The target is a bacterial ester cyclase.

Target sequence: MSAENKEVVRRFNIEVIQNGNEAIFHALIAPDFVNHSAPAGMPNGPESMWNTFQNILRPALSNLRVAIHDQIAEEDKVTTRKTISGVHTGTLLGIPATGREIAISVIDIVRVQNGKYAEHWGLNTLSNVLAALSKT

Starting minibinder sequence: SFSGLSDEELQRRIERIERRIERLLKRLSKKKARKFRKLIRKLKKMENLPVKLSLFQFIDQKAEKLANGDDDDDVFATIYAAFSLLGDDD

Here is the predicted structure of the unmutated complex.
């Protein structure tokens, strides 16, 4: 049911993305998971997705938080509209810390199979945030 | 800060960093250098110059770590994660 799939996605966003819980990450992601947001020819599996949180976002942002604004589910897919926010206290993709609060808006779709992330498609405003930080 | 720089000034800074990266790549294995050159080709397609400059700075920092002998096992994994997070289409 869609409610169970929404809960999987909610737990992933809070326990994994916001809180960095590696055990929960491994529990909620399928070994053959594919992130379709990865460019062609680049790694797109579970480790690649984990690295976006642990190697890119978390080192750059203090008080990293995820706010879920909407979830819409049908069949095996969950669409989530969310904000990932924090204070820019570490280097973010070449931009030294500015001390500014930032917010990345995200809309993504996850296919949930057997209680685990199987596929992910996403769009976000990170490029716009980088452009705004570059003006300071 | 890139604030107030003209497009011409941003482009000149990008070109300067690109030349620095190419010098660093000469200190790497041919396999690693080829990986960086593929990444550079993707970055060159970007139209937003301040973001493009920041990503060239990011790549320069990673190439420098490898060229100086740092054994960061996941340097390329971190770079690829950045591109996955940005989600650019060709």
């Amino acid at each position: 049911m869609s409610a169970e799939n929404k809960e999987v996605v909610r737990r992933f966003n809070i326990e994994v993305i916001q809180n960095g819980n590696e055990a929960i990450f491994h529990a909620l992601i399928a070994p053959d998971f594919v992130n379709h947001s990865a460019p062609a020819g680049m790694p797109n599996g579970p480790e690649s997705m984990w690295n976006t949180f642990q190697n890119i976002l978390r080192p750059a942002l203090s008080n990293l938080r995820v706010a879920i604004h909407d979830q819409i589910a049908e069949e095996d897919k969950v669409t989530t509209r969310k904000t990932i926010s924090g204070v820019h206290t570490g280097t973010l993709l070449g931009i030294p810390a500015t001390g500014r609060e930032i917010a990345i808006s995200v809309i993504d779709i996850v296919r949930v199979q057997n209680g685990k992330y199987a596929e992910h498609w996403g769009l976000n405003t990170l490029s716009n945030v980088l452009a705004a930080l570059s003006k300071t | 800060s890139f604030s107030g720089l003209s497009d011409e000034e941003l482009q000149r800074r990008i070109e300067r960093i690109e030349r620095r990266i190419e010098r660093l790549l000469k200190r790497l294995s041919k396999k690693k250098a080829r990986k960086f050159r593929k990444l550079i080709r993707k970055l060159k397609k970007m139209e937003n110059l301040p973001v493009k400059l920041s990503l060239f700075q990011f790549i320069d920092q990673k190439a420098e770590k490898l060229a100086n002998g740092d054994d960061d096992d996941d340097v390329f994994a971190t770079i690829y994660a950045a591109f996955s997070l940005l989600g650019d289409d060709d």

All structures and binding outcomes described here are computed, and none has been measured experimentally.

## Variant 1: L86Y

L86Y, in binder helix 4, is predicted to be strongly damaging. Leucine rests against target Leu93 and Leu126, whereas tyrosine keeps Leu93 but trades Leu126 for Ser127 and Leu130. The binder's N-terminal loop also loses its hydrogen bonds to the backbone of target Ser134 to Thr136. A large ring with a polar tip probably suits this aliphatic patch poorly.

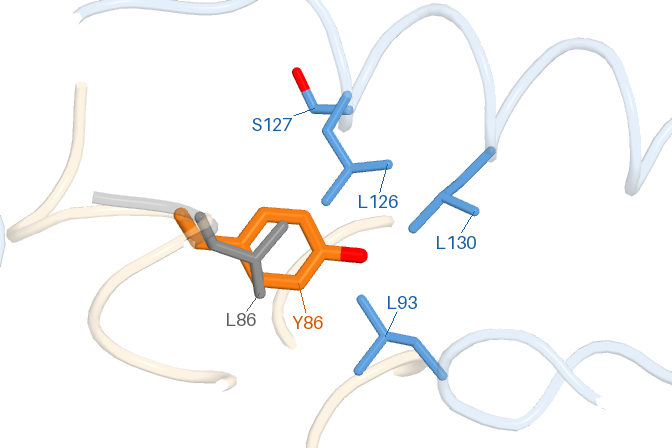
L86Y, with the old side chain in gray, the new one in orange, and target Leu93, Leu126, Ser127 and Leu130 in blue. The close-ups each come from a single predicted structure, whose polar contacts are dashed; only those that persist from model to model count as bonds in the text.

## Variant 2: F83W

With F83W in helix 4, predicted affinity decreases sharply. Both rings lie against target Pro39 and Met42. Binder helix 2 gains contacts with that target loop, but the N-terminal hydrogen bonds again disappear, suggesting that the larger indole shifts the binder.

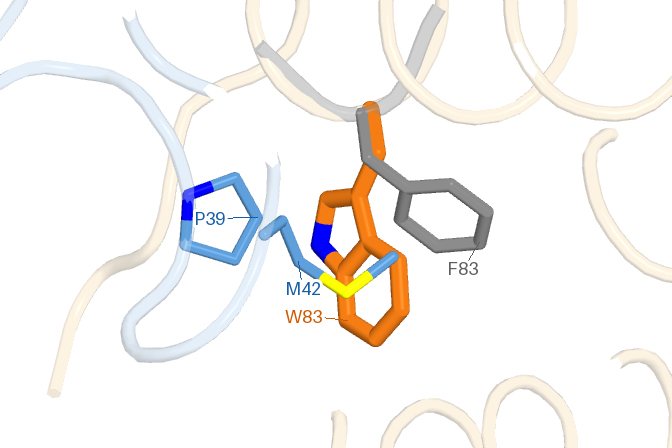
F83W beside target Pro39 and Met42.

## Variant 3: F2E, Y80F, L85F

The modelled interface deteriorates when F2E, in the N-terminal loop, joins Y80F and L85F in helix 4. Glu2 gives up target Ser134 for a backbone hydrogen bond to Thr136, and binder Ser3 leaves target Lys135. Phe80 preserves the tyrosine's contacts with target Met42 and Pro43. Phe85 retains target Thr52, Leu57, Asn124 and Leu126 but loses Ile56. The cost cannot be assigned to one mutation.

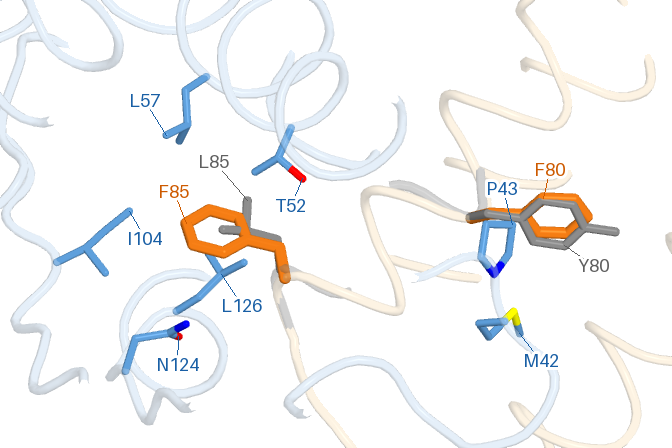
L85F and Y80F with target Met42, Pro43, Thr52, Leu57 and Leu126.

## Variant 4: A77N, S84T, L86R

Together, A77N, S84T and L86R in helix 4 are predicted to be severely damaging. In the working design, Ala77 grazes target Asn51, Ser84 meets target Ala38, and Leu86 covers target Leu93 and Leu126. The variant cannot be placed reliably on the target, so its contacts are unknown. A charge introduced beside the target leucines is one plausible cause.

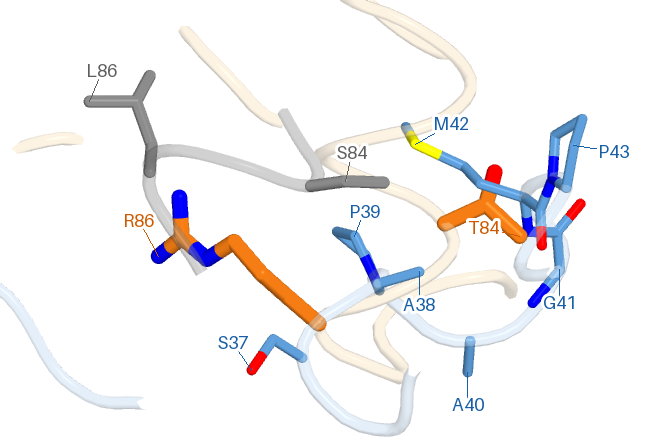
S84T and L86R overlaid on the working design's pose, with target Ser37 to Pro43.

## Variant 5: A77S, A81S, S84L

Combining A77S, A81S and S84L in helix 4 greatly decreases predicted affinity. Position 77 stays peripheral. Ser81 keeps target Asn51 and Thr52 and adds a hydrogen bond to the Ser48 backbone, while Leu84 extends beyond target Ala38 to Asn35, Ser48 and Thr52. However, binder Ser3 and Thr78 lose their hydrogen bonds to target Lys135 and Asn55, respectively. The added contacts may therefore reflect crowding.

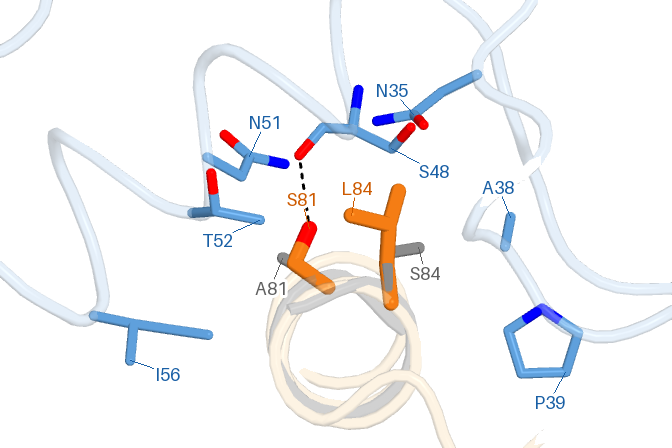
S84L and A81S among target Asn35, Ala38, Ser48, Asn51 and Thr52.

## Variant 6: F2S, A81K, F83Y

With F2S in the N-terminal loop and A81K and F83Y in helix 4, the modelled interface deteriorates markedly. No dependable arrangement of the complex emerges. The original Phe2 contacts target Ser134, Ala81 sits against target Asn51 and Thr52, and Phe83 covers target Pro39 and Met42. A long, charged lysine may not fit the alanine's space, although its effect is not isolated.

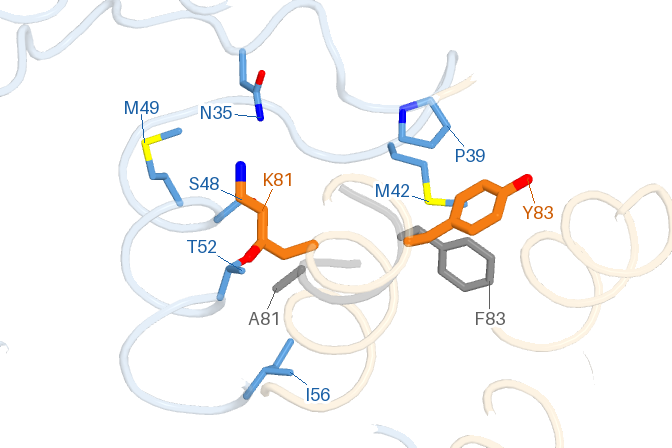
A81K and F83Y with target Pro39, Met42, Ser48, Thr52 and Ile56.

## Variant 7: S84A

S84A, in helix 4, is predicted to be advantageous. Alanine contacts target Ala38 just as serine does, and binder Gln57 gains a contact with target Gly94. The serine hydroxyl makes no hydrogen bond to the target, so its removal may spare the cost of burying a polar group without adding bulk. This variant becomes the working design.

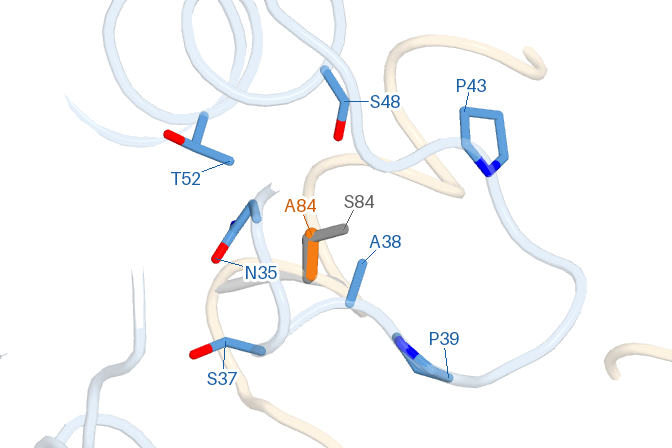
S84A near target Asn35, Ser37, Ala38 and Pro39.

## Variant 8: S1A, S3G, L86F

Predicted affinity decreases with the N-terminal mutations S1A and S3G plus L86F in helix 4. The serines' hydrogen bonds to target Ser134 to Thr136 vanish. Phe86 keeps target Leu93 and Leu126 and adds Ser127 and Leu130, but binder Val51, Ser54 and Leu55 lose their packing against target Leu130, Ile95 and Leu93, respectively. The ring may displace helix 3, although the lost hydrogen bonds could equally be responsible.

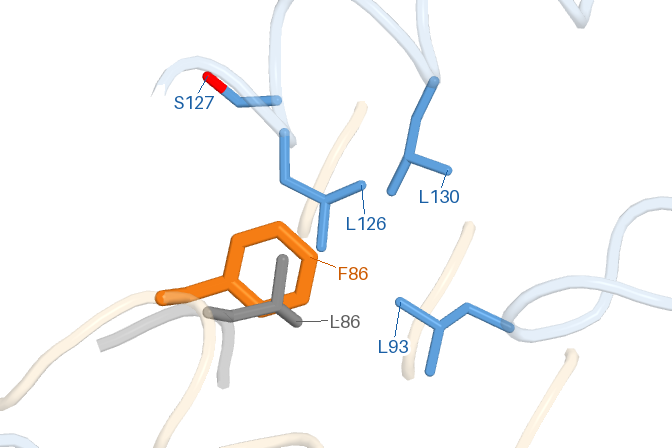
L86F with target Leu93, Leu126, Ser127 and Leu130.

## Variant 9: E9Q, L39F, Q57V

With E9Q, L39F and Q57V, in helices 1, 2 and 3 respectively, the modelled interface improves. Position 9 has no persistent target contact before or after. Phe39 settles against target Met42, which leucine only brushes, and Val57 retains the glutamine's contact with target Gly94. Binder Ala81 also reaches target Ile56. Aromatic rings pair well with methionine, making Phe39 a plausible but unproven contributor. All three mutations enter the working design.

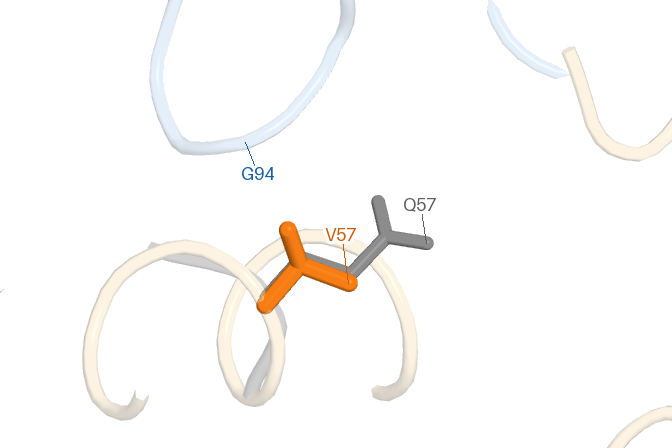
Q57V beside target Gly94.

## Variant 10: F2L

F2L, in the N-terminal loop, is predicted to be tolerated. Phenylalanine lies against target Ser134 and shares a backbone hydrogen bond with it, whereas leucine scarcely reaches it. This contact appears dispensable, but the mutation offers no gain and is not retained.

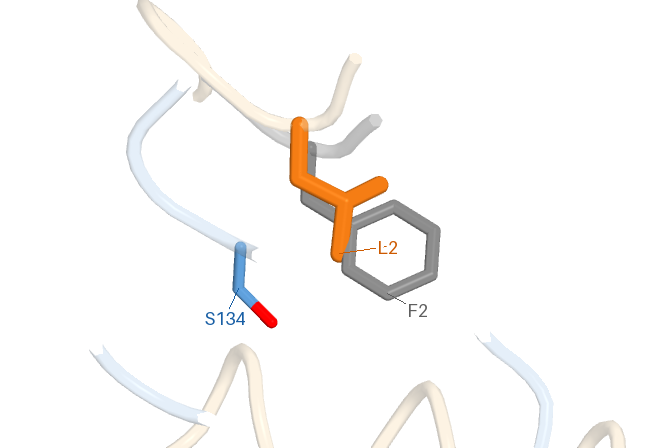
F2L beside target Ser134.

## Variant 11: A77G, T78I, D88I

A77G and T78I in helix 4, with D88I in the following loop, leave predicted affinity essentially unchanged. The Gly77 backbone gains a hydrogen bond to target Asn51. Ile78 loses the threonine's hydrogen bond to target Asn55 but contacts both Asn55 and Ile56, while Ile88 largely withdraws from target Pro39. These and other gains and losses may cancel, and the working design stands.

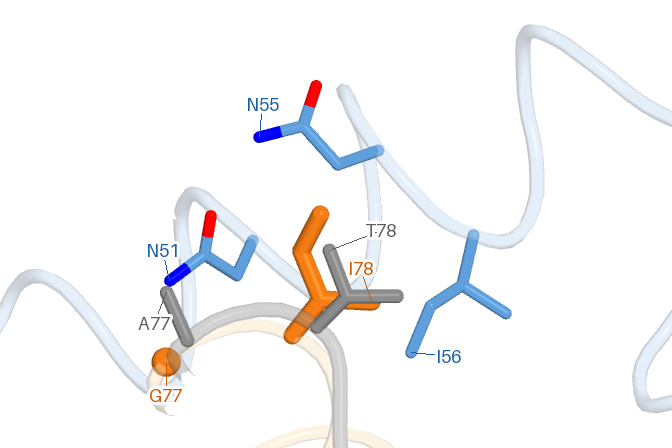
T78I and A77G with target Asn51, Asn55 and Ile56.

## Variant 12: K38R

K38R, in helix 2, is predicted to be neutral. Lysine has no lasting target contact and arginine only skims target Gly41, consistent with a conservative exchange at the rim. Lysine is kept.

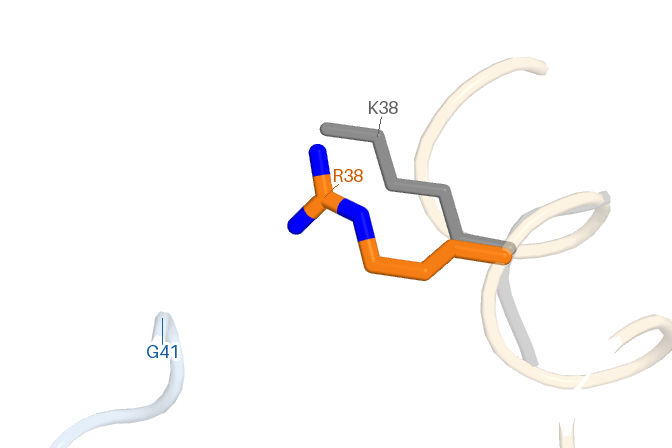
K38R near target Gly41.

## Variant 13: L28I

L28I, in a binder loop, makes no appreciable difference to predicted affinity. Neither isomer engages the target consistently, and the mutation is not carried forward.

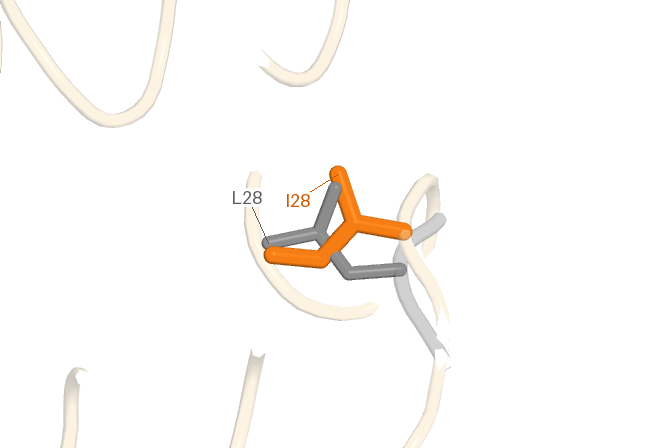
L28I, with no target residue close enough to be drawn.

## Variant 14: L10K, L55M, A77G

L10K, L55M and A77G, in helices 1, 3 and 4, are predicted to be tolerated together. Position 10 stays outside the interface, Met55 takes over the leucine's contact with target Leu93, and Gly77 remains marginal. Binder Phe2 and Phe58 gain contacts with target Ile95 and Ile56, respectively, perhaps offsetting losses at binder Ser3 and Ala81. None of the mutations is retained.

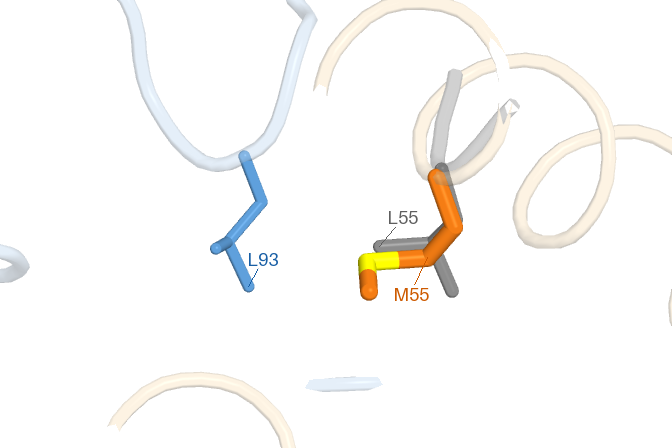
L55M against target Leu93.

## Variant 15: K42M

With K42M in helix 2, the modelled interface neither improves nor deteriorates. Either side chain rests on target Pro39 and Met42, suggesting that the lysine contributes through its aliphatic stem more than its charge. The working design keeps lysine.

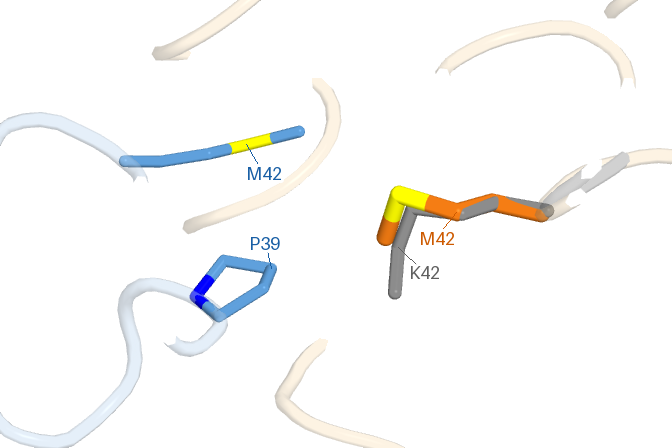
Binder K42M against target Pro39 and Met42.

## Variant 16: K38R, N48E, D88I

After K38R in helix 2 and the loop mutations N48E and D88I, predicted affinity stays about level. Arg38 makes no stable target contact, and Glu48, like asparagine, only grazes target Ala131. Binder Ile88 and Lys42 both draw away from target Pro39 at no evident cost. The variant is not adopted.

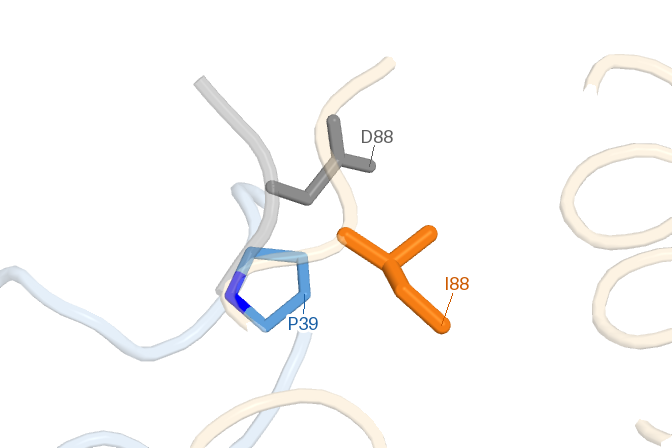
D88I near target Pro39.

## Final design

The best design overall is variant 9, which carries E9Q, L39F, Q57V and S84A. Its predicted affinity exceeds that of the starting design, and its interface is modelled with confidence.

Final sequence: SFSGLSDEQLQRRIERIERRIERLLKRLSKKKARKFRKFIRKLKKMENLPVKLSLFVFIDQKAEKLANGDDDDDVFATIYAAFALLGDDD

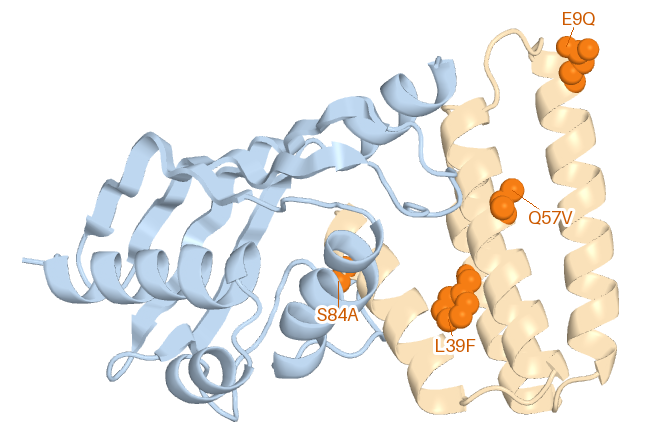
The final complex, with the target in pale blue, the binder in pale orange and the side chains that differ from the start as orange spheres.

The predictions favor a largely hydrophobic interface centered on binder helix 4. Small side chains suit positions 81 and 84, with Ala81 facing target Asn51, Thr52 and Ile56, and Ala84 facing target Ala38. Leucines at 85 and 86 cover the target's Ile56, Leu57, Leu93 and Leu126. Single aromatic rings at 39, 80 and 83, together with a long aliphatic stem at 42, meet the target loop from Pro39 to Pro43. Helix 3 adds mostly nonpolar packing against target Leu93 to Ile95, Leu130 and Ala131, and the binder's N-terminus hydrogen bonds to the target's C-terminal backbone.

The predictions most clearly disfavor tyrosine at binder position 86 and tryptophan at 83. Larger or charged residues at 81 and 84, phenylalanine at 85 or 86, arginine at 86 and removal of the N-terminal serines are also suspect, although they appear only in combinations. Peripheral positions such as 28, 38, 48 and 88 accept the substitutions tried without predicted benefit.